# Swaps in a minibinder against a DUF6624 protein

The target was a DUF6624 domain-containing protein from Actinomycetes.

Target sequence: MAQHADQDLPFQLHALQLLTAAVEAGEALPRHFAYLTDRCQVAQQQEQTYGTQYFDNNKGYYGPRPIADPDRLDERRATVGLGPHAEYDAEIRARYGYPPATSEETGR

Starting binder sequence: SYEEEFVKKFIKKSKSMSPFEFEEFLDRFENLMEDFAKLVEKNPNLSEEEVEKYFSEMMDALIAGDEELLEELMKILSQ

Predicted structure:
């Protein structure tokens, strides 16, 4: 059966390879590597590494797509120059007009 | 190669982008590439040299943020 992600995924993987080489050469920012990595993982229906990709379920939910090993998320983010995920979560919700996460969503 | 030159220009421009601007740029680039591939497929009389030329011009226009030029190039490729 046709898989839409196959048409977009080869480009995303090629771009990730080029960007990875540029980061290793000191010519690109590691945080951009993190964003492209998560985009590739989401396109492959995998859990994301850095928690950058969000979605709106069109029923009032706005939040991150599934994140791998969330207990160590902030450790991984720090290795690529990203700040704490809670700060990013607040920033992205404000940018797109969503309310802050409730304590019930984050208190678990 | 032209791909390496594009990546270098993109990386230089990206250093001034916020994370959200970077996401929006990647979305735009991916959509443009999909549209370009469809137009090339529908126009098999384009030579390999012509495809490379239009690809290069589109990439330069994208880096410059020249949306009017991008539309013009896509119209040329459509007919």
């Amino acid at each position: 059966m046709a898989q839409h992600a196959d048409q977009d995924l080869p480009f995303q993987l090629h771009a990730l390879q080029l960007l990875t080489a540029a980061v290793e050469a000191g010519e690109a920012l590691p945080r951009h590597f993190a964003y492209l990595t998560d985009r590739c993982q989401v396109a492959q229906q995998q859990e994301q590494t850095y928690g950058t990709q969000y979605f709106d379920n069109n029923k009032g939910y706005y939040g991150p797509r599934p994140i791998a090993d969330p207990d160590r998320l902030d450790e991984r983010r720090a290795t690529v120059g990203l700040g704490p995920h809670a700060e990013y979560d607040a920033e992205i919700r404000a940018r797109y007009g969503y309310p802050p996460a409730t304590s019930e969503e984050t208190g678990r | 190669s032209y791909e390496e030159e594009f990546v270098k220009k993109f990386i230089k421009k990206s250093k001034s982008m916020s994370p959200f601007e970077f996401e929006e740029f990647l979305d735009r680039f991916e959509n443009l590439m999909e549209d370009f591939a469809k137009l090339v497929e529908k126009n098999p009389n384009l030579s390999e040299e012509e495809v490379e030329k239009y690809f290069s011009e589109m990439m330069d226009a994208l880096i410059a943020g020249d949306e009017e030029l991008l539309e013009e190039l896509m119209k040329i490729l459509s007919q």

All structures and binding changes were computed predictions, not laboratory measurements.

## 1. Glu30→Ala/Ser47→Thr

The Glu30→Ala/Ser47→Thr variant was a stronger predicted binder than the starting design and was carried forward. The starting design could not be placed reliably on the target. In the variant, Ala30 on binder helix 2 grazed target His4 and Asp8, while loop residue Thr47 made no lasting contact. Removing a negative charge near Asp8 may have helped, but neither swap was tested alone.

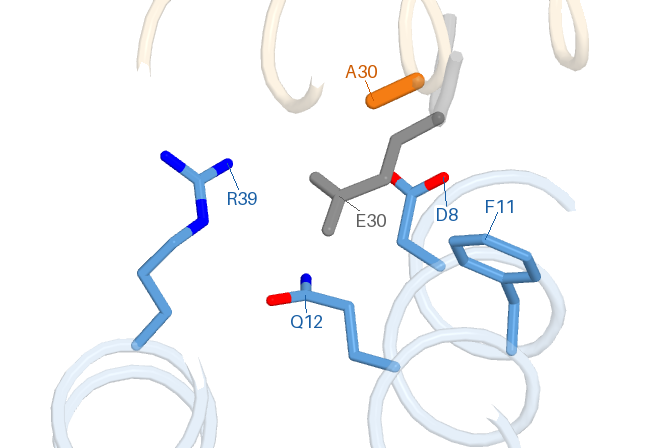
Glu30→Ala, with the old side chain in gray, the new one in orange, and target Asp8, Phe11, Gln12 and Arg39 in blue. Here and below, any dashes link polar atoms that lie close in one sampled model; a bond that most other predictions lack is treated as absent in the text.

## 2. Ala30→Gly

The binder was altered by Ala30→Gly, which tightened its predicted grip and was kept. Gly30 only brushed target Asp8, and binder Glu34 lost its hydrogen bond to target His4, so the contacts did not explain the gain.

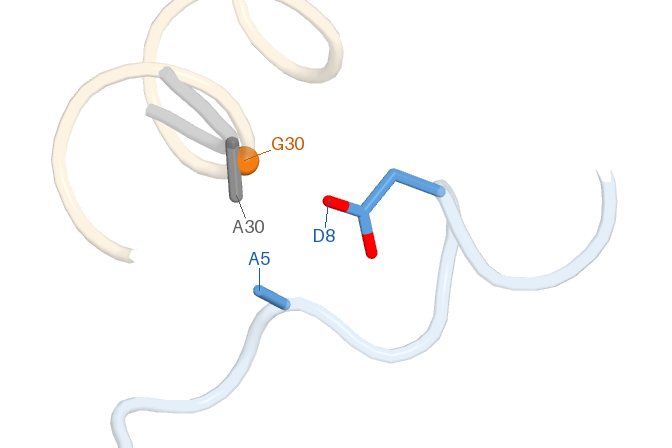
Ala30→Gly beside target Ala5 and Asp8.

## 3. Lys15→Tyr

With Lys15→Tyr, predicted affinity fell below that of the best design so far, and Lys15 stayed. This helix 1 lysine had rested against target Glu27. Tyrosine extended the packing to target Ala28 and Leu29 and hydrogen-bonded to the backbone of Gly26, Glu27 and Ala28. These richer contacts left the decline unexplained.

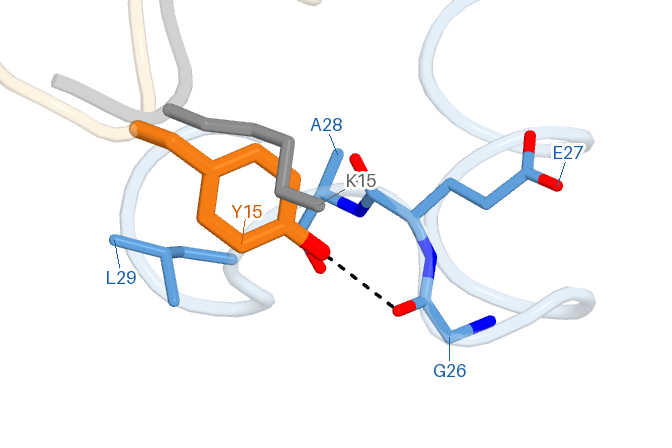
Lys15→Tyr with target Gly26, Glu27, Ala28 and Leu29.

## 4. Pro19→Asp

The Pro19→Asp variant was a stronger predicted binder than the best design so far and replaced it. Pro19, early in helix 2, had lain against target Tyr35. Aspartate kept that contact and added a hydrogen bond to Tyr35 and a salt bridge with target Arg31, so its carboxylate probably suited this site. Binder Phe20 also reached target Tyr88, binder Glu23 gained a backbone hydrogen bond with target Arg39, and binder Glu24 paired with target Arg95.

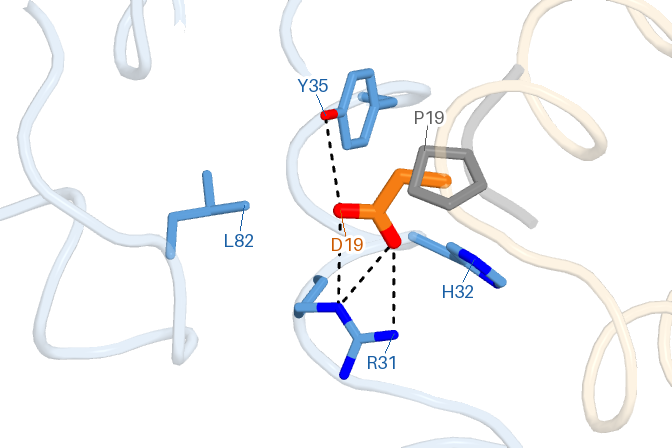
Pro19→Asp with target Arg31, His32 and Tyr35.

## 5. Ile11→Val

Altering the binder by Ile11→Val greatly loosened its predicted grip, and the swap was dropped. Ile11 on helix 1 had nestled against target Leu18 and Leu19. Valine, one carbon smaller, only skimmed target Ala22, Glu27 and Ala28. The binder shifted, its Glu4 leaving target His14 and its Phe6 and Val7 leaving target Phe11. In this background, the longer side chain apparently helped seat helix 1.

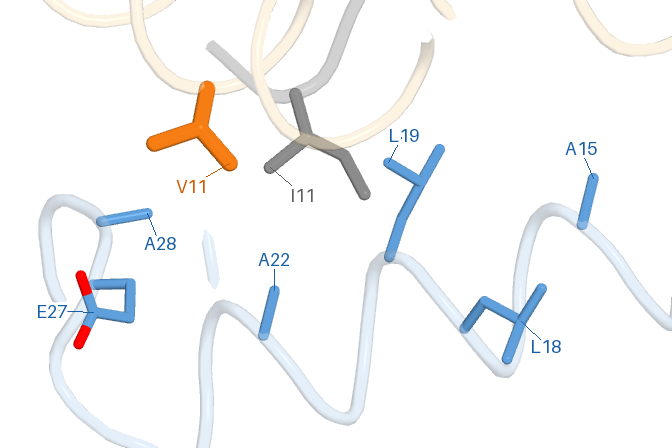
Ile11→Val with target Leu18, Leu19, Ala22, Glu27 and Ala28.

## 6. Gly30→Leu

Next came Gly30→Leu, which sharply lowered predicted affinity and was discarded. Glycine had made no stable contact, whereas leucine pressed against target Gln12, Leu16 and Arg39, with a backbone hydrogen bond to Gln12. The binder moved, and its Glu4, Val7 and Ile11 came off target His14, Ala15 and Leu18, respectively. Together with glycine's advantage over alanine, this suggested that the favored arrangement left little room at position 30.

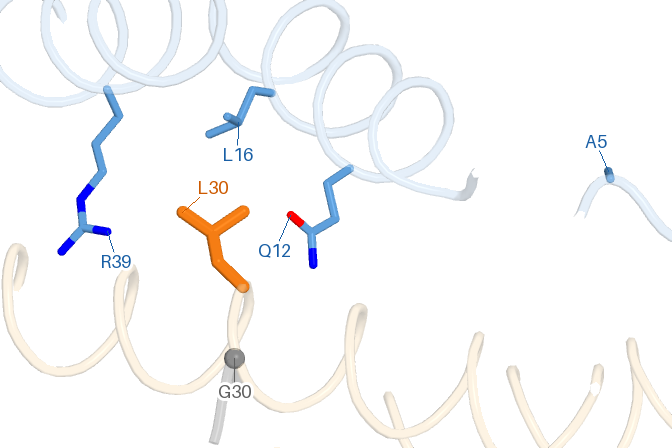
Gly30→Leu with target Gln12, Leu16 and Arg39.

## 7. Leu26→Val/Glu34→Ile

The Leu26→Val/Glu34→Ile variant was a far weaker predicted binder than the best design so far and was set aside. On helix 2, Val26 kept leucine's contact with target Arg39 and added Leu36, while Ile34 lost glutamate's contact with target His4. The binder repositioned, breaking the hydrogen bond from its Asp19 to target Tyr35. Both new residues were β-branched, which helices tend to disfavor, but their effects could not be separated.

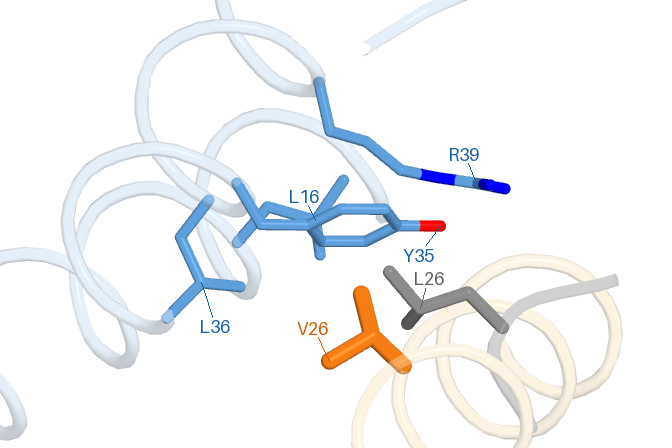
Leu26→Val with target Leu16, Tyr35, Leu36 and Arg39.

## 8. Ile11→Val/Gly30→Leu

The binder was altered by Ile11→Val/Gly30→Leu. Its modelled grip loosened greatly, and neither swap was kept. Position 11 slid from target Leu18 and Leu19 to Glu27 and Ala28, while Leu30 met target Gln12 and Arg39. Helix 1 again lost contacts with target Phe11 and His14, so these individually unfavorable swaps did not rescue each other.

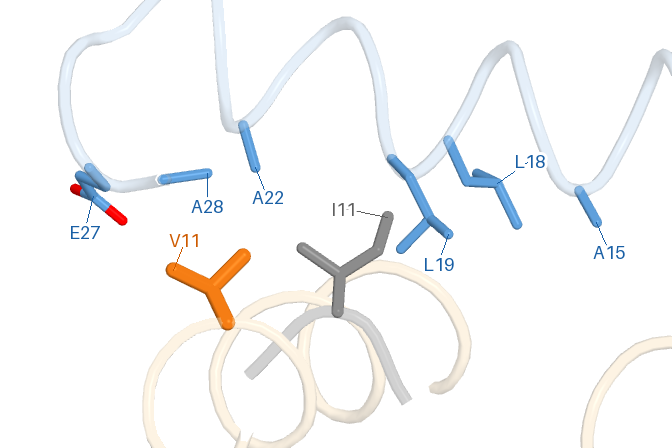
Ile11→Val in the double swap, with target Leu18, Leu19, Glu27 and Ala28.

## 9. Ser14→Thr

With Ser14→Thr, predicted affinity dropped far below that of the best design so far, and Ser14 stayed. Both residues sat on helix 1 at the edge of contact with target His32. Yet the binder shifted, its Val7 leaving target Phe11 and its Ile11 leaving target Leu18. The added methyl group may have been hard to accommodate, though the local contacts showed no cause.

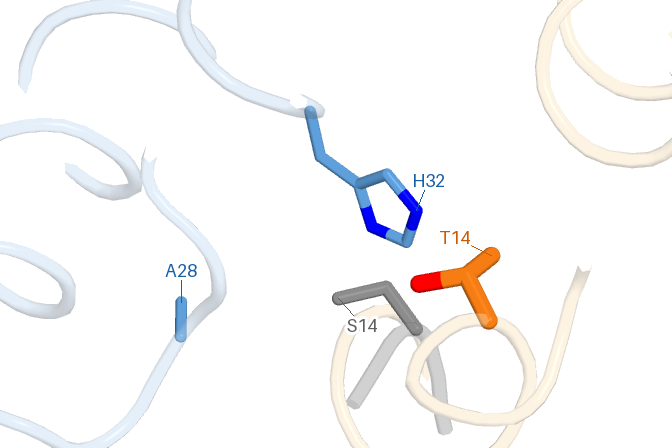
Ser14→Thr near target Ala28 and His32.

## 10. Lys15→Gln/Phe29→His

The Lys15→Gln/Phe29→His variant was a stronger predicted binder and became the best design so far. Gln15 stayed against target Glu27, with its hydrogen bond moving from the backbone of Gly26 to that of Glu27. On helix 2, His29 preserved phenylalanine's contact with target Phe11 and added a hydrogen bond to target Asp8. A polar ring plausibly suited these aromatic and acidic neighbors, although this variant alone could not assign credit. Elsewhere, binder Leu26 gained target Leu36, and binder Phe20 lost target Tyr88, Glu91 and Ile92.

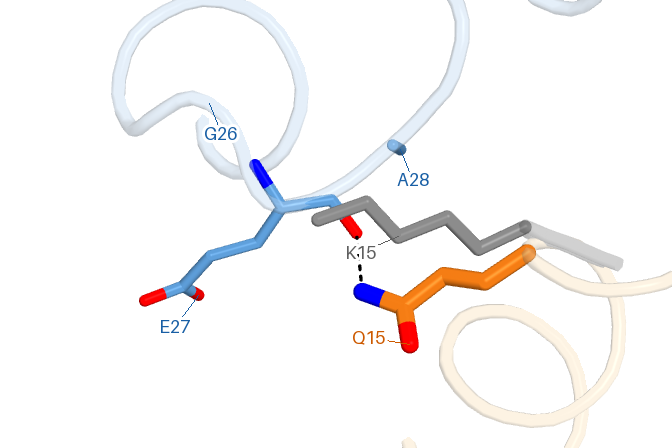
Lys15→Gln with target Gly26, Glu27 and Ala28.

## 11. Phe22→Gly/His29→Trp

Altering the binder by Phe22→Gly/His29→Trp greatly loosened its predicted grip, and both swaps were dropped. Phe22 on helix 2 had fitted against target His32, Tyr35 and Leu36, whereas glycine scarcely reached His32. Trp29 lay against target Phe11, Ala15 and Leu36 but lacked the bond to Asp8. The binder moved, taking its Ile11 off target Leu18 and Leu19. Either the lost ring or the bulkier one could have been responsible.

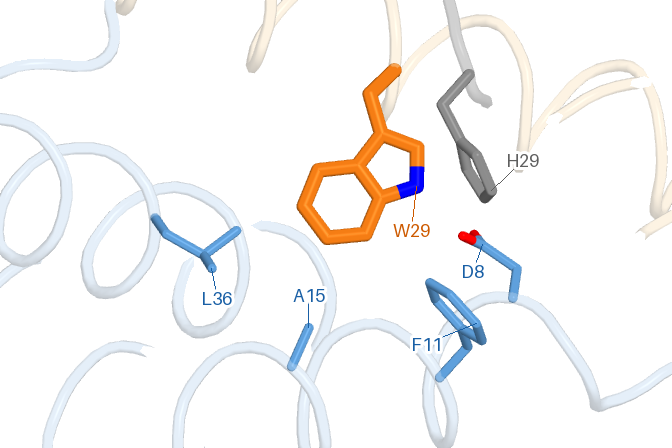
His29→Trp with target Asp8, Phe11, Ala15 and Leu36.

## 12. Ile11→Val/Lys38→Arg

With Ile11→Val/Lys38→Arg, predicted affinity was neither clearly raised nor lowered, so the best design so far stood. Neither residue at position 38, on helix 2, engaged the target steadily. Unlike in variants 5 and 8, Val11 held on to target Leu18 and Leu19. Perhaps the background containing Gln15 and His29 steadied the binder enough to tolerate the shorter side chain.

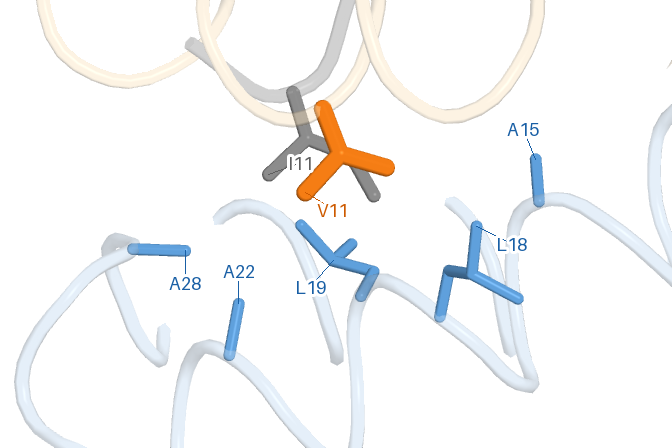
Ile11→Val with target Ala15, Leu18 and Leu19.

## 13. Glu23→Trp/Asp27→Glu

The Glu23→Trp/Asp27→Glu variant was a much weaker predicted binder than the best design so far and was discarded. On helix 2, Glu23 had touched target Tyr35, formed a salt bridge with Arg39 and hydrogen-bonded to Gln53. Tryptophan lay against target Tyr35 and Tyr96 but gave up those polar bonds. Because Glu27 preserved aspartate's salt bridge with Arg39, position 23 seemed the likelier cause, though it was not isolated.

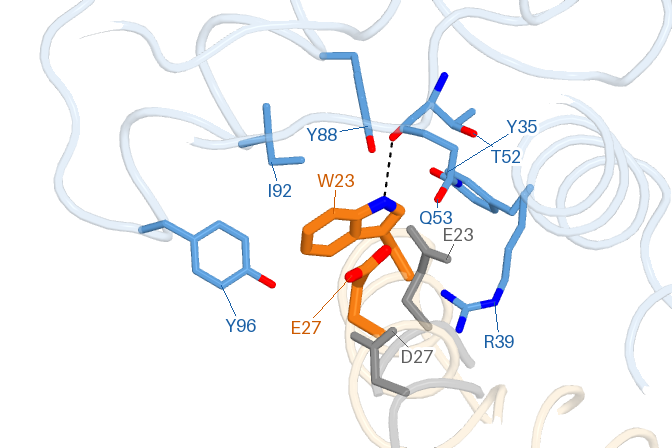
Glu23→Trp/Asp27→Glu with target Tyr35, Arg39, Gln53 and Tyr96.

## 14. Asp27→Pro

The binder was altered by Asp27→Pro. Its computed grip loosened greatly, and Asp27 was retained. Proline still touched target Arg39 but could not form aspartate's salt bridge. Lacking a backbone amide hydrogen, it may also have strained helix 2.

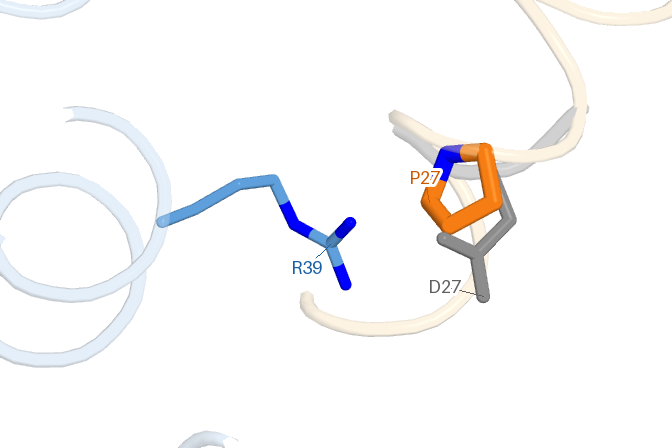
Asp27→Pro beside target Arg39.

## 15. Gln15→Lys

The reversal Gln15→Lys left predicted affinity about level with that of the best design so far, and Gln15 stayed. Lysine also rested on target Glu27, with the hydrogen bond returning to the backbone of Gly26. This pointed to Phe29→His as the main source of the gain in variant 10.

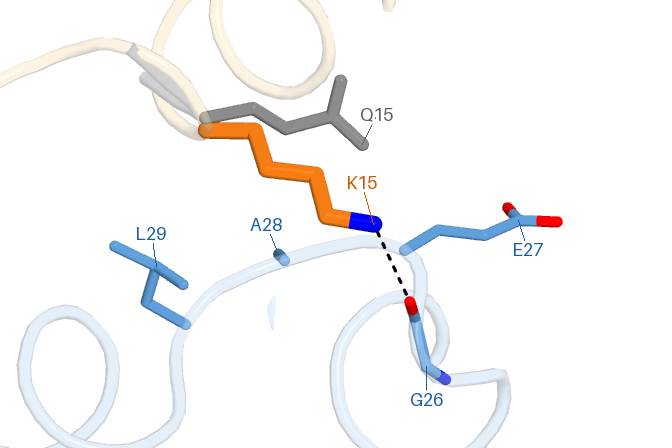
Gln15→Lys with target Gly26, Glu27, Ala28 and Leu29.

## 16. Ile11→Val/His29→Val

The Ile11→Val/His29→Val variant was a far weaker predicted binder than the best design so far and was dropped. Val11 kept target Leu19 but lost Leu18, and Val29 kept target Phe11 but could not hydrogen-bond to Asp8. Binder Asp19 also lost its bond to target His32. Val11 had been tolerated only alongside His29, consistent with a steadying role for the histidine, although His29→Val was not tested alone.

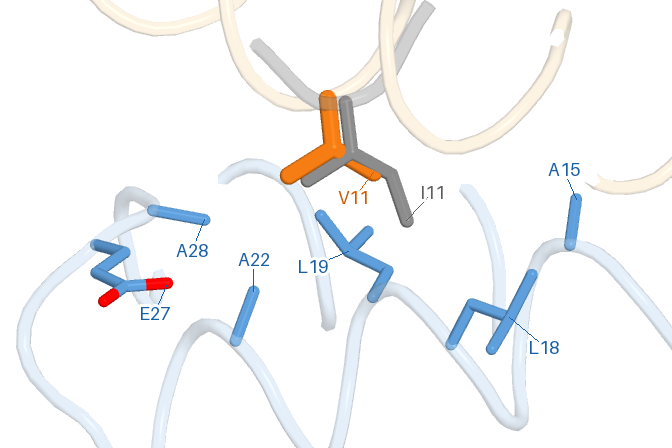
Ile11→Val with target Ala15, Leu18, Leu19 and Ala22.

## The final design and what the predictions favored

Variant 10 was the best overall and was predicted to bind far better than the starting design, with a confidently modelled interface. It carried Lys15→Gln/Pro19→Asp/Phe29→His/Glu30→Gly/Ser47→Thr.

Final binder sequence: SYEEEFVKKFIKKSQSMSDFEFEEFLDRHGNLMEDFAKLVEKNPNLTEEEVEKYFSEMMDALIAGDEELLEELMKILSQ

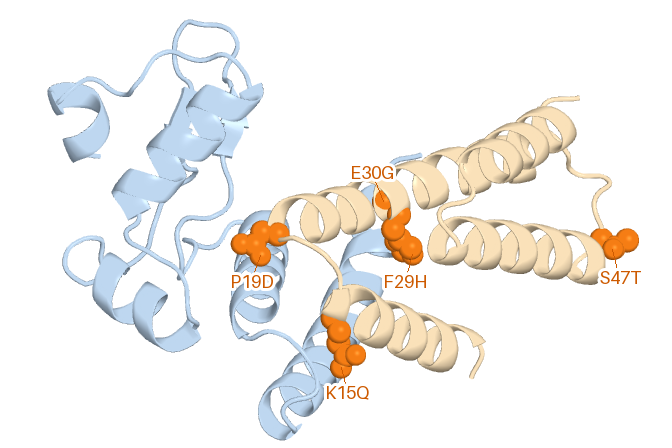
The final complex, with the target in pale blue, the binder in pale orange and the side chains that differ from the start as orange spheres.

On binder helix 1, the predictions favored a hydrophobic face, with Phe6, Val7 and Ile11 covering target Phe11, Ala15, Leu18 and Leu19. Isoleucine was more dependable than valine at position 11, and either glutamine or lysine served at 15.

On helix 2, they favored acidic side chains facing the target's arginines: Asp19 at Arg31, and Glu23 and Asp27 at Arg39. Among these acids, binder Phe22 and Leu26 supplied hydrophobic packing around target Leu36. Position 29 did best with histidine, which engaged both target Phe11 and Asp8, and position 30 with glycine.

The predictions disfavored threonine at binder position 14, tyrosine at 15, proline at 27 and bulk at 30, as well as the paired swaps that removed Phe22, Glu23, Leu26 or His29. New local contacts did not compensate when helix 1 slipped from its hydrophobic patch on the target.